A Designed Minibinder Against a Ricin B Lectin Domain Protein, Mutation by Mutation

The target was a Ricin B lectin domain-containing protein, and the sequence used may be one domain of it. Domains of this family are best known for binding sugars.

Target sequence: MSGAGSLAAVGEGAYVLRNVGSGLLLEVEDGRKGSGANVRQGEEDGSPAQLWRVTEVHPGSGLRHLTNAGSGKRLDVTGASTENGANVQQWKANNYGAQEWLLEQDTAAPGTFTLTNYASGLLLEVADDSTEPGANVQQWEDRDRPGQWWRLESR

The binder was a minibinder of 86 residues, built from strands and helices.

Starting design: RRDRRMKLTLDIEFGGKYYVAVFFMRFRRDGGGREVVNANIFVNERIDGDLHLVGPFRRTFPAEEVSDETLREVVLRALRELEENQ

In silico complex, binder last:
């Protein structure tokens, strides 16, 4: 049985990002507005802190910015680190690769994506495959684990 | 599912200009069981110390062909194609 949501194009627009491993949403902690505020997973609550505007970095490039609707800040790897375990945060818009994400759909599970950071080559993940609300989000090499898989759900 | 991934960056000279090519490669098996690489390639021209995207490219090739030499040739071919289409 194929799901209708698996056929939705990932065009520019507003989405929640649901972690496949936990069922929880990518969010800015406590709805904070400032650069450097942490990003984590949390239970869906309808707030703009869980809503991300996805835009193309360059037409046709396949790279995306993710901008938090609550804060106007972008999903960003802290310090442009290239290391496993480096934190992911929100940060004011800039022109660096640490805010650029390659979205790749899993052909075996349509509607499911990995998000690869342009600067590091590492994947957006929930730390330690946690299923708990409040668990941190970081980057790590591909481990083929559901904490590294995300559903983009249009809002 | 166990797709290996590799990120690689190469400096390329073509037509008297300098480029930085960034490869995002996924290694997977095709329908015939051969290992192939699906590559998302971002080629930037270096102008006065700044990088300017000249094109994303997507290519698929046999995994056993992955080397600095062959990856350079993939980019050089793509740049020649861009030049021919201008």
């Amino acid at each position: 049985m194929s799901g209708a949501g698996s056929l939705a194009a990932v065009g520019e627009g507003a989405y929640v990002l649901r972690n496949v491993g936990s069922g929880l949403l990518l969010e800015v902690e406590d709805g904070r507005k400032g650069s450097g505020a942490n990003v984590r997973q949390g239970e869906e609550d309808g707030s703009p802190a869980q809503l991300w505007r996805v835009t193309e970095v360059h037409p046709g490039s396949g790279l995306r910015h993710l901008t938090n609707a609550g804060s106007g800040k972008r999903l960003d790897v802290t310090g442009a680190s290239t290391e496993n375990g480096a934190n992911v945060q929100q940060w004011k818009a800039n022109n660096y690769g640490a805010q650029e994400w390659l979205l790749e759909q899993d052909t075996a599970a349509p509607g499911t994506f990995t998000l690869t950071n342009y600067a590091s080559g590492l994947l957006l993940e929930v730390a330690d495959d946690s299923t708990e609300p409040g668990a941190n989000v970081q980057q790590w090499e591909d481990r083929d684990r559901p904490g590294q898989w995300w559903r983009l759900e249009s809002r | 599912r166990r797709d290996r991934r590799m990120k690689l960056t190469l400096d390329i000279e073509f037509g008297g200009k300098y480029y930085v090519a960034v490869f995002f490669m996924r290694f997977r098996r095709d329908g015939g069981g051969r290992e192939v690489v699906n590559a998302n390639i971002f080629v930037n021209e270096r102008i006065d110390g700044d990088l300017h995207l000249v094109g994303p490219f997507r290519r698929t090739f046999p995994a056993e062909e992955v080397s600095d030499e062959t990856l350079r040739e993939v980019v050089l071919r793509a740049l020649r194609e861009l030049e021919e289409n201008q």

All structures and outcomes here were computed. Each effect reflects how a prediction model judged the interface, and none has been confirmed by experiment.

In its modelled pose, the starting design laid four strands against the target. On strand 1, binder Arg5 formed salt bridges with target Glu104 and Asp142, hydrogen-bonded to Thr114 and rested against Leu123, while binder Lys7 hydrogen-bonded to the backbone of target Tyr118 and Ala119. On strand 2, binder Val22 and Phe24 both met target Tyr118, Phe24 also covered Leu102 and Thr116, and Arg26 paired with Glu104. On strand 3, binder Asn40 hydrogen-bonded to Glu104 and Phe42 covered target Ser61, Leu63 and Tyr118. At the edge, on strand 4, binder Leu53 sat on target His58 and Pro56 on Ser61. In the N-terminal loop, binder Arg1 formed a salt bridge with target Asp106. This design was the first template, meaning the best design so far, to which each new one was compared.

If the template was edited by p.Met6Ile and p.Arg26Lys, both on the strands, it was predicted to bind the target more strongly, and it became the new template. Residue 6 had no steady target contact before or after. Arg26 gave up its salt bridge with target Glu104, and Lys26 did not steadily replace it. Elsewhere, binder Arg58 gained hydrogen bonds to the backbone of target Gly60 and Ser61. Those may have helped, but the contacts do not show which mutation mattered.

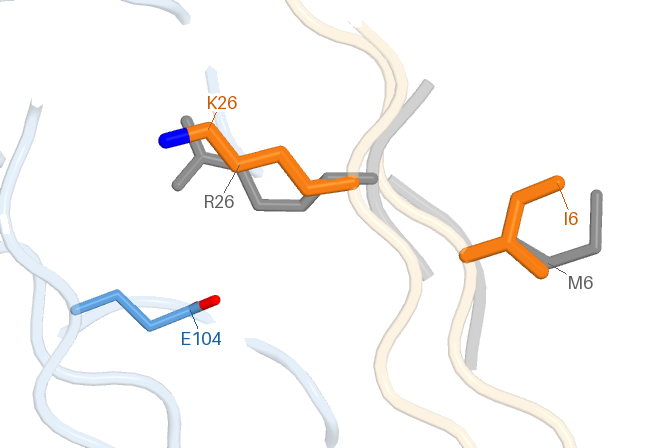
p.Met6Ile and p.Arg26Lys near target Glu104, with old side chains in gray, new ones in orange and the target in blue. In every panel, a dashed line is a polar contact in that particular model; some don't hold up in repeat predictions, and the text doesn't count them.

The p.Arg5Glu, p.Phe24Trp design was predicted to bind the target much less tightly than the template, which stayed in place. Arg5 had paired with target Glu104 and Asp142, and Phe24 had covered Leu102, Thr116 and Tyr118. The model found no reliable placement for the edited binder, so its new contacts cannot be read. An acidic residue facing two target acids is a likely problem, but the larger Trp24 could also have contributed.

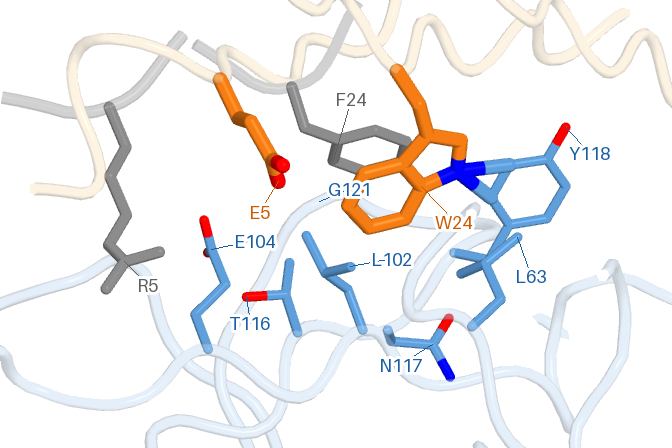
p.Arg5Glu and p.Phe24Trp, with target Glu104, Leu102, Thr116 and Tyr118 among the residues drawn.

The next design carried p.Val22Phe and p.Phe24Leu, neighbors on strand 2. This binder was predicted to bind far more weakly than the template, which was kept. Phe22 still rested on target Tyr118, as Val22 had. Leu24 made only slight contact with Leu102, Thr116 and Gly121, and lost Tyr118. The smaller, non-aromatic side chain probably covered too little of this greasy patch, although the two mutations were not separated.

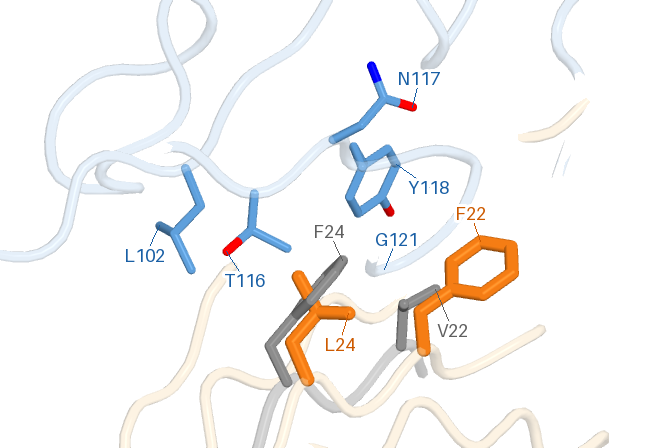
p.Val22Phe and p.Phe24Leu beside target Leu102, Thr116, Tyr118 and Gly121.

The predicted effect of p.Leu53Arg with p.Arg58Phe, both on strand 4, was neutral, and the template was retained. Arg53 stayed against target His58 and added a hydrogen bond to it. Phe58 lost the hydrogen bonds that Arg58 had made to the backbone of Gly60 and Ser61, and rested on target Gly5 instead. The whole pose shifted, so gains and losses may simply have offset each other.

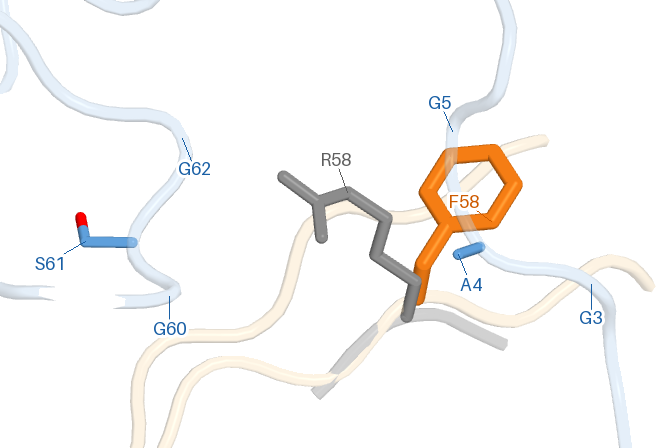
p.Arg58Phe, with target Gly5, Gly60 and Ser61 among the residues drawn.

If the template was edited by p.Arg5Asn and p.Leu53Glu, it was predicted to bind the target much less strongly, so it was not carried forward. Asn5 kept hydrogen bonds to target Asp142, but lost the pairing with Glu104 and the contacts with Thr114 and Leu123. Glu53 still touched His58 and hydrogen-bonded to it. The pose also moved. Asn5 is shorter than Arg5 and uncharged, which may explain its reduced reach into this acidic corner.

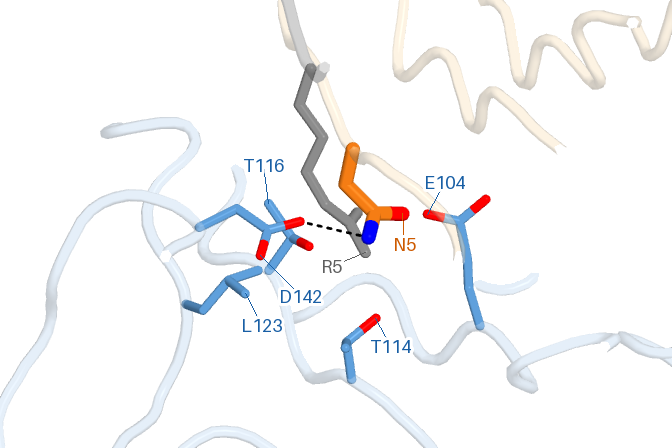
p.Arg5Asn near target Glu104, Thr114, Leu123 and Asp142.

The p.Val22Asn, p.Leu53Phe design was predicted to bind the target more tightly than the template, and it became the new one. Asn22 kept the contact with target Tyr118 and added a hydrogen bond to it. Phe53 still sat on His58, now as one aromatic ring against another. Binder Phe42 also gained contact with Leu102, while Lys7 lost its hydrogen bond to the backbone of Tyr118 but kept the one to Ala119. The added polar and aromatic contacts plausibly helped, in unknown shares.

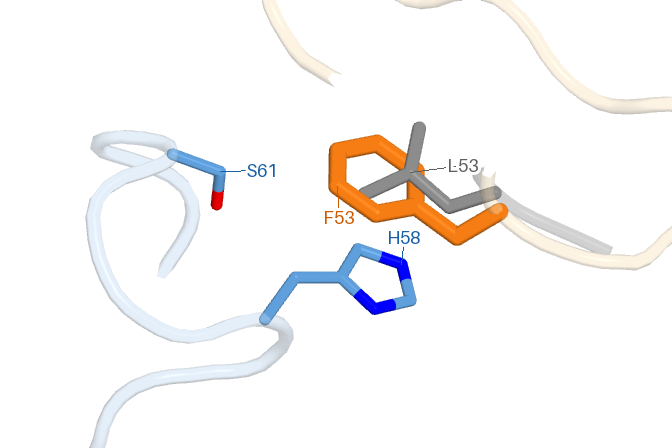
p.Leu53Phe beside target His58 and Ser61.

The following design combined p.Arg1His in the N-terminal loop with p.Phe53Ser on strand 4. This binder was predicted to bind more weakly than the template, which was unchanged. Arg1 had only grazed target Asp144, and His1 made no steady contact. Ser53 left just a trace of the former contact with His58, probably because it is small and has no ring. Binder Arg2 gained a hydrogen bond to the backbone of Asp142, evidently without making up the difference.

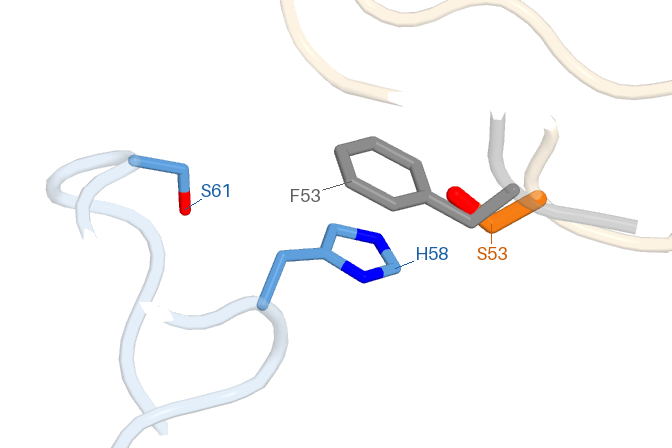
p.Phe53Ser beside target His58 and Ser61.

The predicted effect of p.Asp3Lys with p.Arg5Glu was strongly detrimental, and the template stood. Lys3 lay lightly against target Asp142 and Asp144, where Asp3 had touched only Asp142. Glu5 replaced the salt bridges of Arg5 with a negative charge close to target Glu104 and Asp142, and the hydrogen bond to Thr114 disappeared. Repulsion between like charges is the likeliest reason.

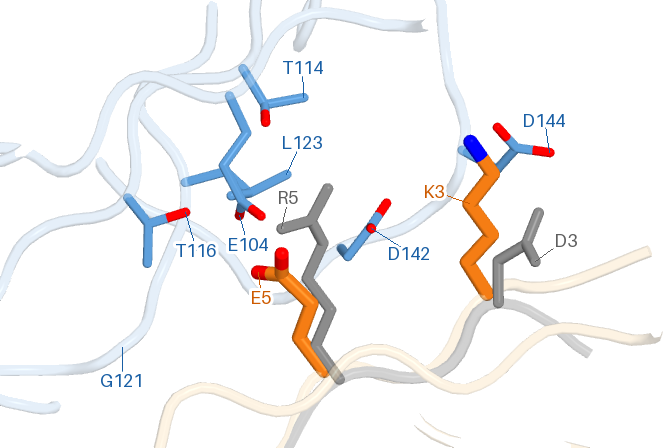
p.Asp3Lys and p.Arg5Glu, with target Glu104, Thr114, Asp142 and Asp144 among the residues drawn.

If the template was edited by p.Asp3Thr and p.Arg5His, it was predicted to bind the target about as strongly as before, and the template was not replaced. Thr3 brushed target Asp142 and Asp144. His5 lost the salt bridges, yet it hydrogen-bonded to Thr114 and Asp142 and still covered Leu123. Lys7 regained its hydrogen bond to the backbone of Tyr118. A polar ring large enough to keep most of these contacts may be an adequate stand-in for Arg5.

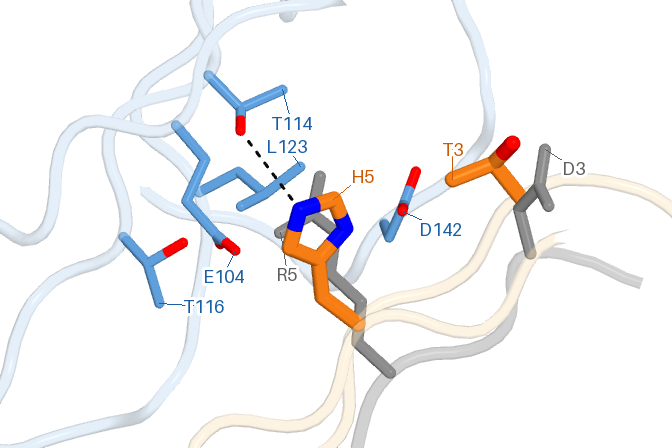
p.Asp3Thr and p.Arg5His near target Glu104, Thr114, Leu123 and Asp142.

The p.Lys7Met, p.Phe53Tyr design was predicted to bind the target less tightly than the template, which remained. Lys7 had hydrogen-bonded to the backbone of target Ala119. Met7 has no polar group to do this, and it rested on Ser120 and Gly121 instead. Tyr53 kept the contact with His58. The lost hydrogen bond is therefore a reasonable suspect, though Tyr53 is not cleared.

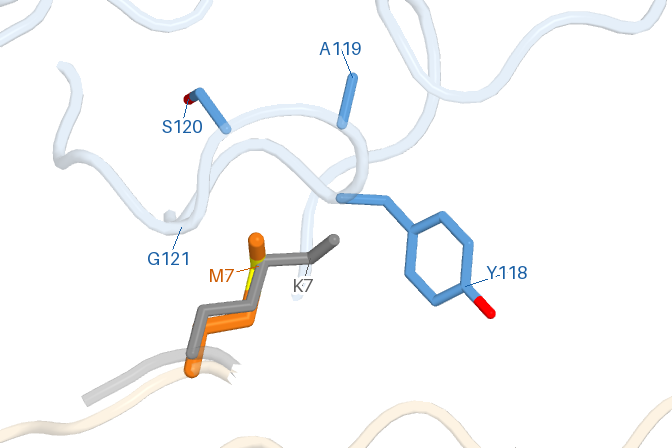
p.Lys7Met beside target Tyr118, Ala119, Ser120 and Gly121.

Next came p.Asn44Leu on strand 3 with p.Phe53Ala on strand 4. This binder was predicted to bind far more weakly than the template, which stayed. Asn44 had only skimmed target Tyr118, whereas Phe53 had rested on His58. No trustworthy pose emerged for the edited binder. Ala53 is too small to cover His58 as Phe53 did, but that alone may not account for so large a drop.

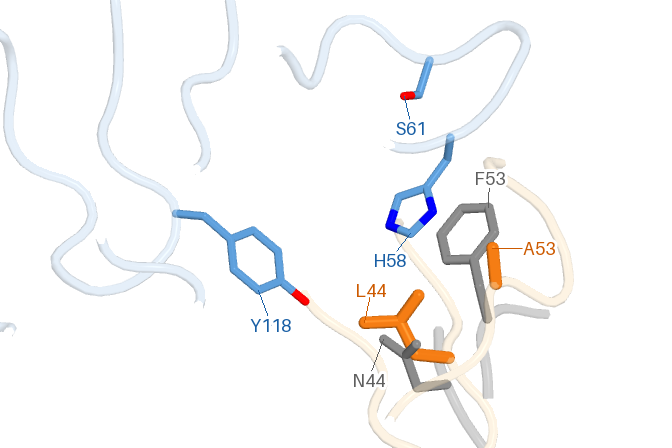
p.Asn44Leu and p.Phe53Ala near target His58, Ser61 and Tyr118.

The predicted effect of p.Lys26Glu with p.Phe53Ile was strongly detrimental, and the template was kept. Lys26 had lain loosely near target Glu104, and Phe53 on His58. Again the model could not place the binder with confidence. Glu26 would bring a second negative charge toward Glu104, a plausible source of trouble, while the part played by Ile53 remains open.

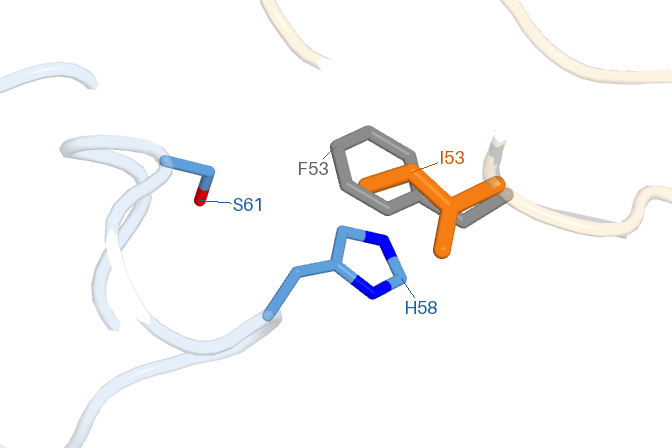
p.Phe53Ile near target His58 and Ser61, with the edited binder laid onto the earlier pose.

If the template was edited by p.Phe24Thr and p.Phe42Leu, it was predicted to bind the target much less strongly, and it was set aside. The two rings had together covered target Ser61, Leu63, Leu102, Thr116 and Tyr118. The edited binder had no dependable pose. Losing both aromatic side chains at once probably stripped the center of the interface of much of its greasy contact.

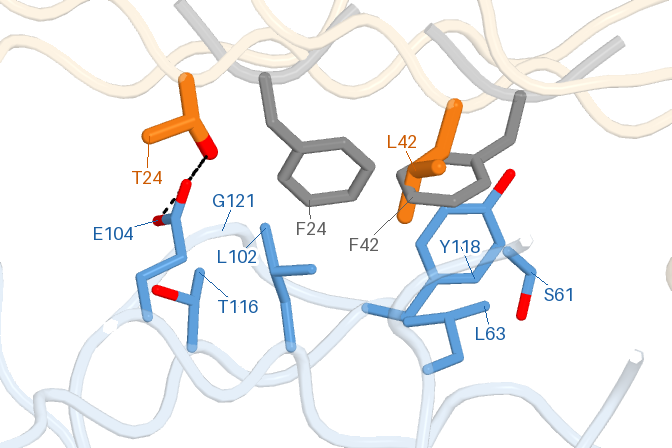
p.Phe24Thr and p.Phe42Leu, with target Leu63, Leu102, Thr116 and Tyr118 among the residues drawn.

The p.Lys7Met, p.Phe42Leu design was predicted to bind the target much less tightly than the template, which was not displaced. Met7 again lost the hydrogen bond to the backbone of target Ala119. Leu42 still covered Ser61, Leu63 and Tyr118 but no longer reached Leu102, and binder Asn40 lost its hydrogen bond to Glu104. The smaller Leu42 and the nonpolar Met7 may both have cost contact.

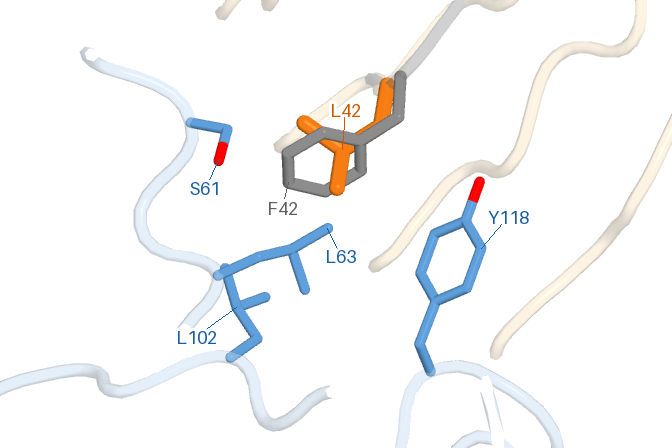
p.Phe42Leu beside target Ser61, Leu63, Leu102 and Tyr118.

Another design joined p.Phe24Asn and p.Phe42His. This binder was predicted to bind far more weakly than the template, which was retained. Both mutations put polar side chains where Phe24 and Phe42 had covered target Leu102 and Tyr118. No reliable pose was found. Polar groups are likely a poor match for this largely nonpolar patch, even when one of them, His42, keeps a ring.

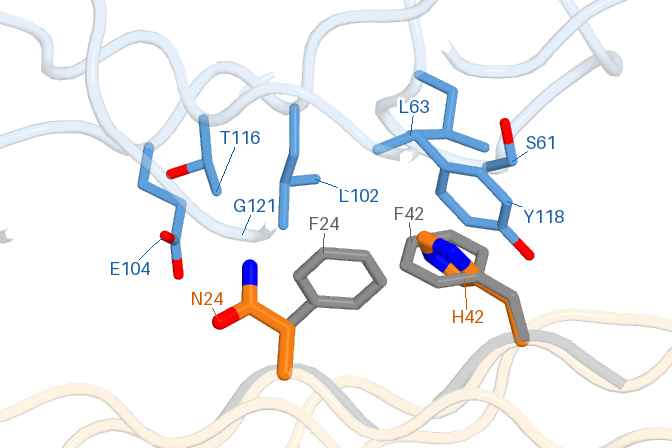
p.Phe24Asn and p.Phe42His, laid onto the earlier pose, with target Leu63, Leu102, Thr116 and Tyr118 among the residues drawn.

The predicted effect of p.Arg58Lys on strand 4 with p.Val74Ala on helix 1 was neutral, and the template did not change. Neither position had steady target contact before or after, which fits the result. Around them, binder Arg5 gained a salt bridge with target Asp106 but lost its hydrogen bond to Thr114, Arg2 met Arg143, and Phe24 touched Gly121.

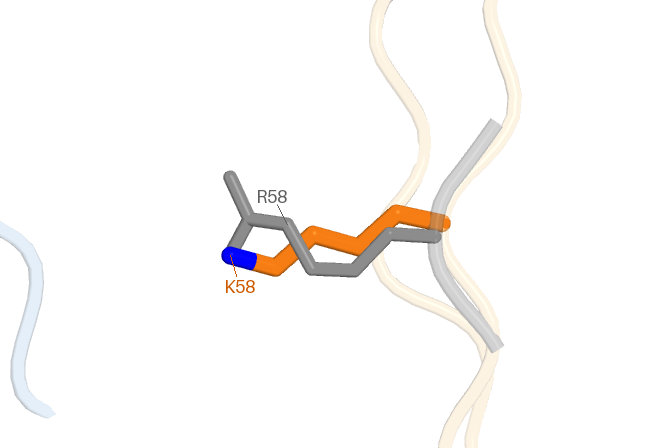
p.Arg58Lys, with no target residue close enough to be drawn.

If the template was edited by p.Phe24Trp and p.Phe53Thr, it was predicted to bind the target much less strongly, and it was not adopted. Phe24 had filled the space over target Leu102, Thr116 and Tyr118, and Phe53 had covered His58. The pose was too uncertain to read. Trp24 is aromatic but larger than Phe24, so it may not fit, and Thr53 lacks a ring for His58.

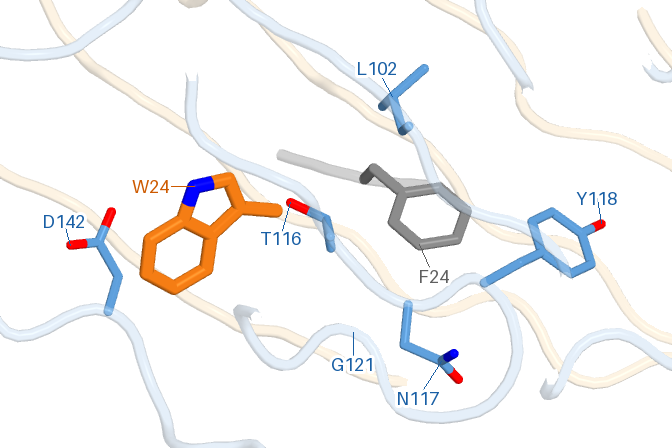
p.Phe24Trp, with target Leu102, Thr116, Tyr118 and Gly121 among the residues drawn.

The p.Phe24Asn, p.Phe53Leu design was predicted to bind the target much less tightly than the template, which was kept. Once more there was no dependable pose. Leu53 had already served in the starting design, where it rested on target His58, so the polar Asn24 is the likelier cause, although this pair does not prove it.

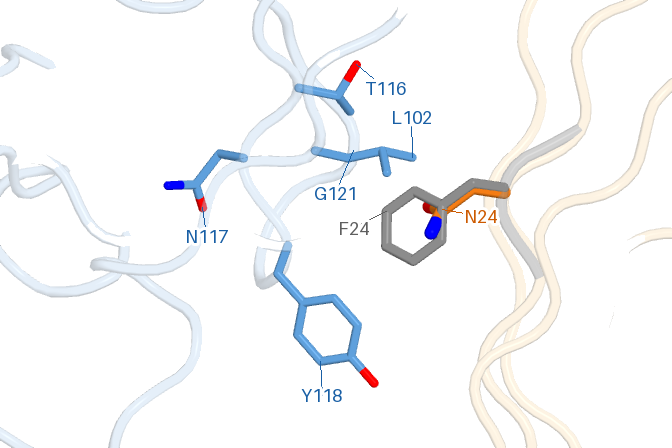
p.Phe24Asn, laid onto the earlier pose, with target Leu102, Thr116, Tyr118 and Gly121 among the residues drawn.

That was the last design, and the best overall was the template set by p.Val22Asn and p.Leu53Phe, which also carried p.Met6Ile and p.Arg26Lys. It was predicted to bind more strongly than the starting design, with a confident modelled interface.

Final design: RRDRRIKLTLDIEFGGKYYVANFFMKFRRDGGGREVVNANIFVNERIDGDLHFVGPFRRTFPAEEVSDETLREVVLRALRELEENQ

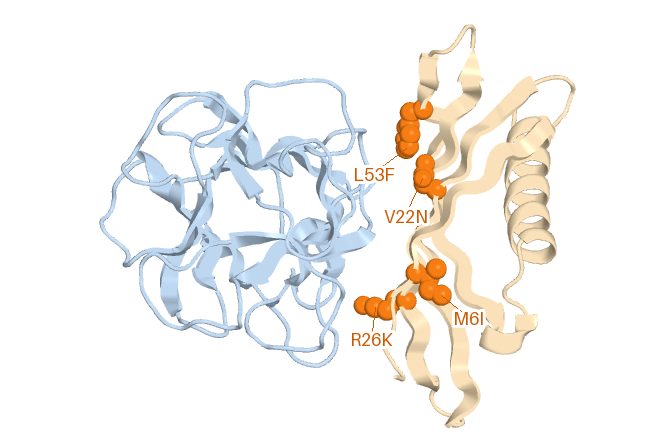
The whole final complex, with the target in pale blue, the binder in pale orange and the side chains that differ from the start as orange spheres.

For this target, the predictions favored a greasy aromatic center framed by polar and positively charged contacts. Binder positions 24 and 42 carried the center, over target Leu102, Tyr118 and their neighbors, and both favored Phe. Leu, Trp, Thr and Asn at 24, and Leu and His at 42, all appeared in much weaker designs, though always beside another mutation. Position 5 faced target Glu104, Thr114 and Asp142 and favored Arg, with His a possible substitute; Asn and especially Glu looked unfavorable. Position 7 favored Lys, whose hydrogen bond to the target backbone Met could not make. At position 22, Asn suited Tyr118, and at 53, Phe suited His58, but these two arrived together and their shares are unknown. Every later replacement of Phe53 came in a weaker design, never alone. Position 58 tolerated change. Asn40 and Pro56 also touched the target but were never varied. Above all, the predictions advise against placing acidic side chains near target Glu104 and Asp142, or small or polar ones over the central patch.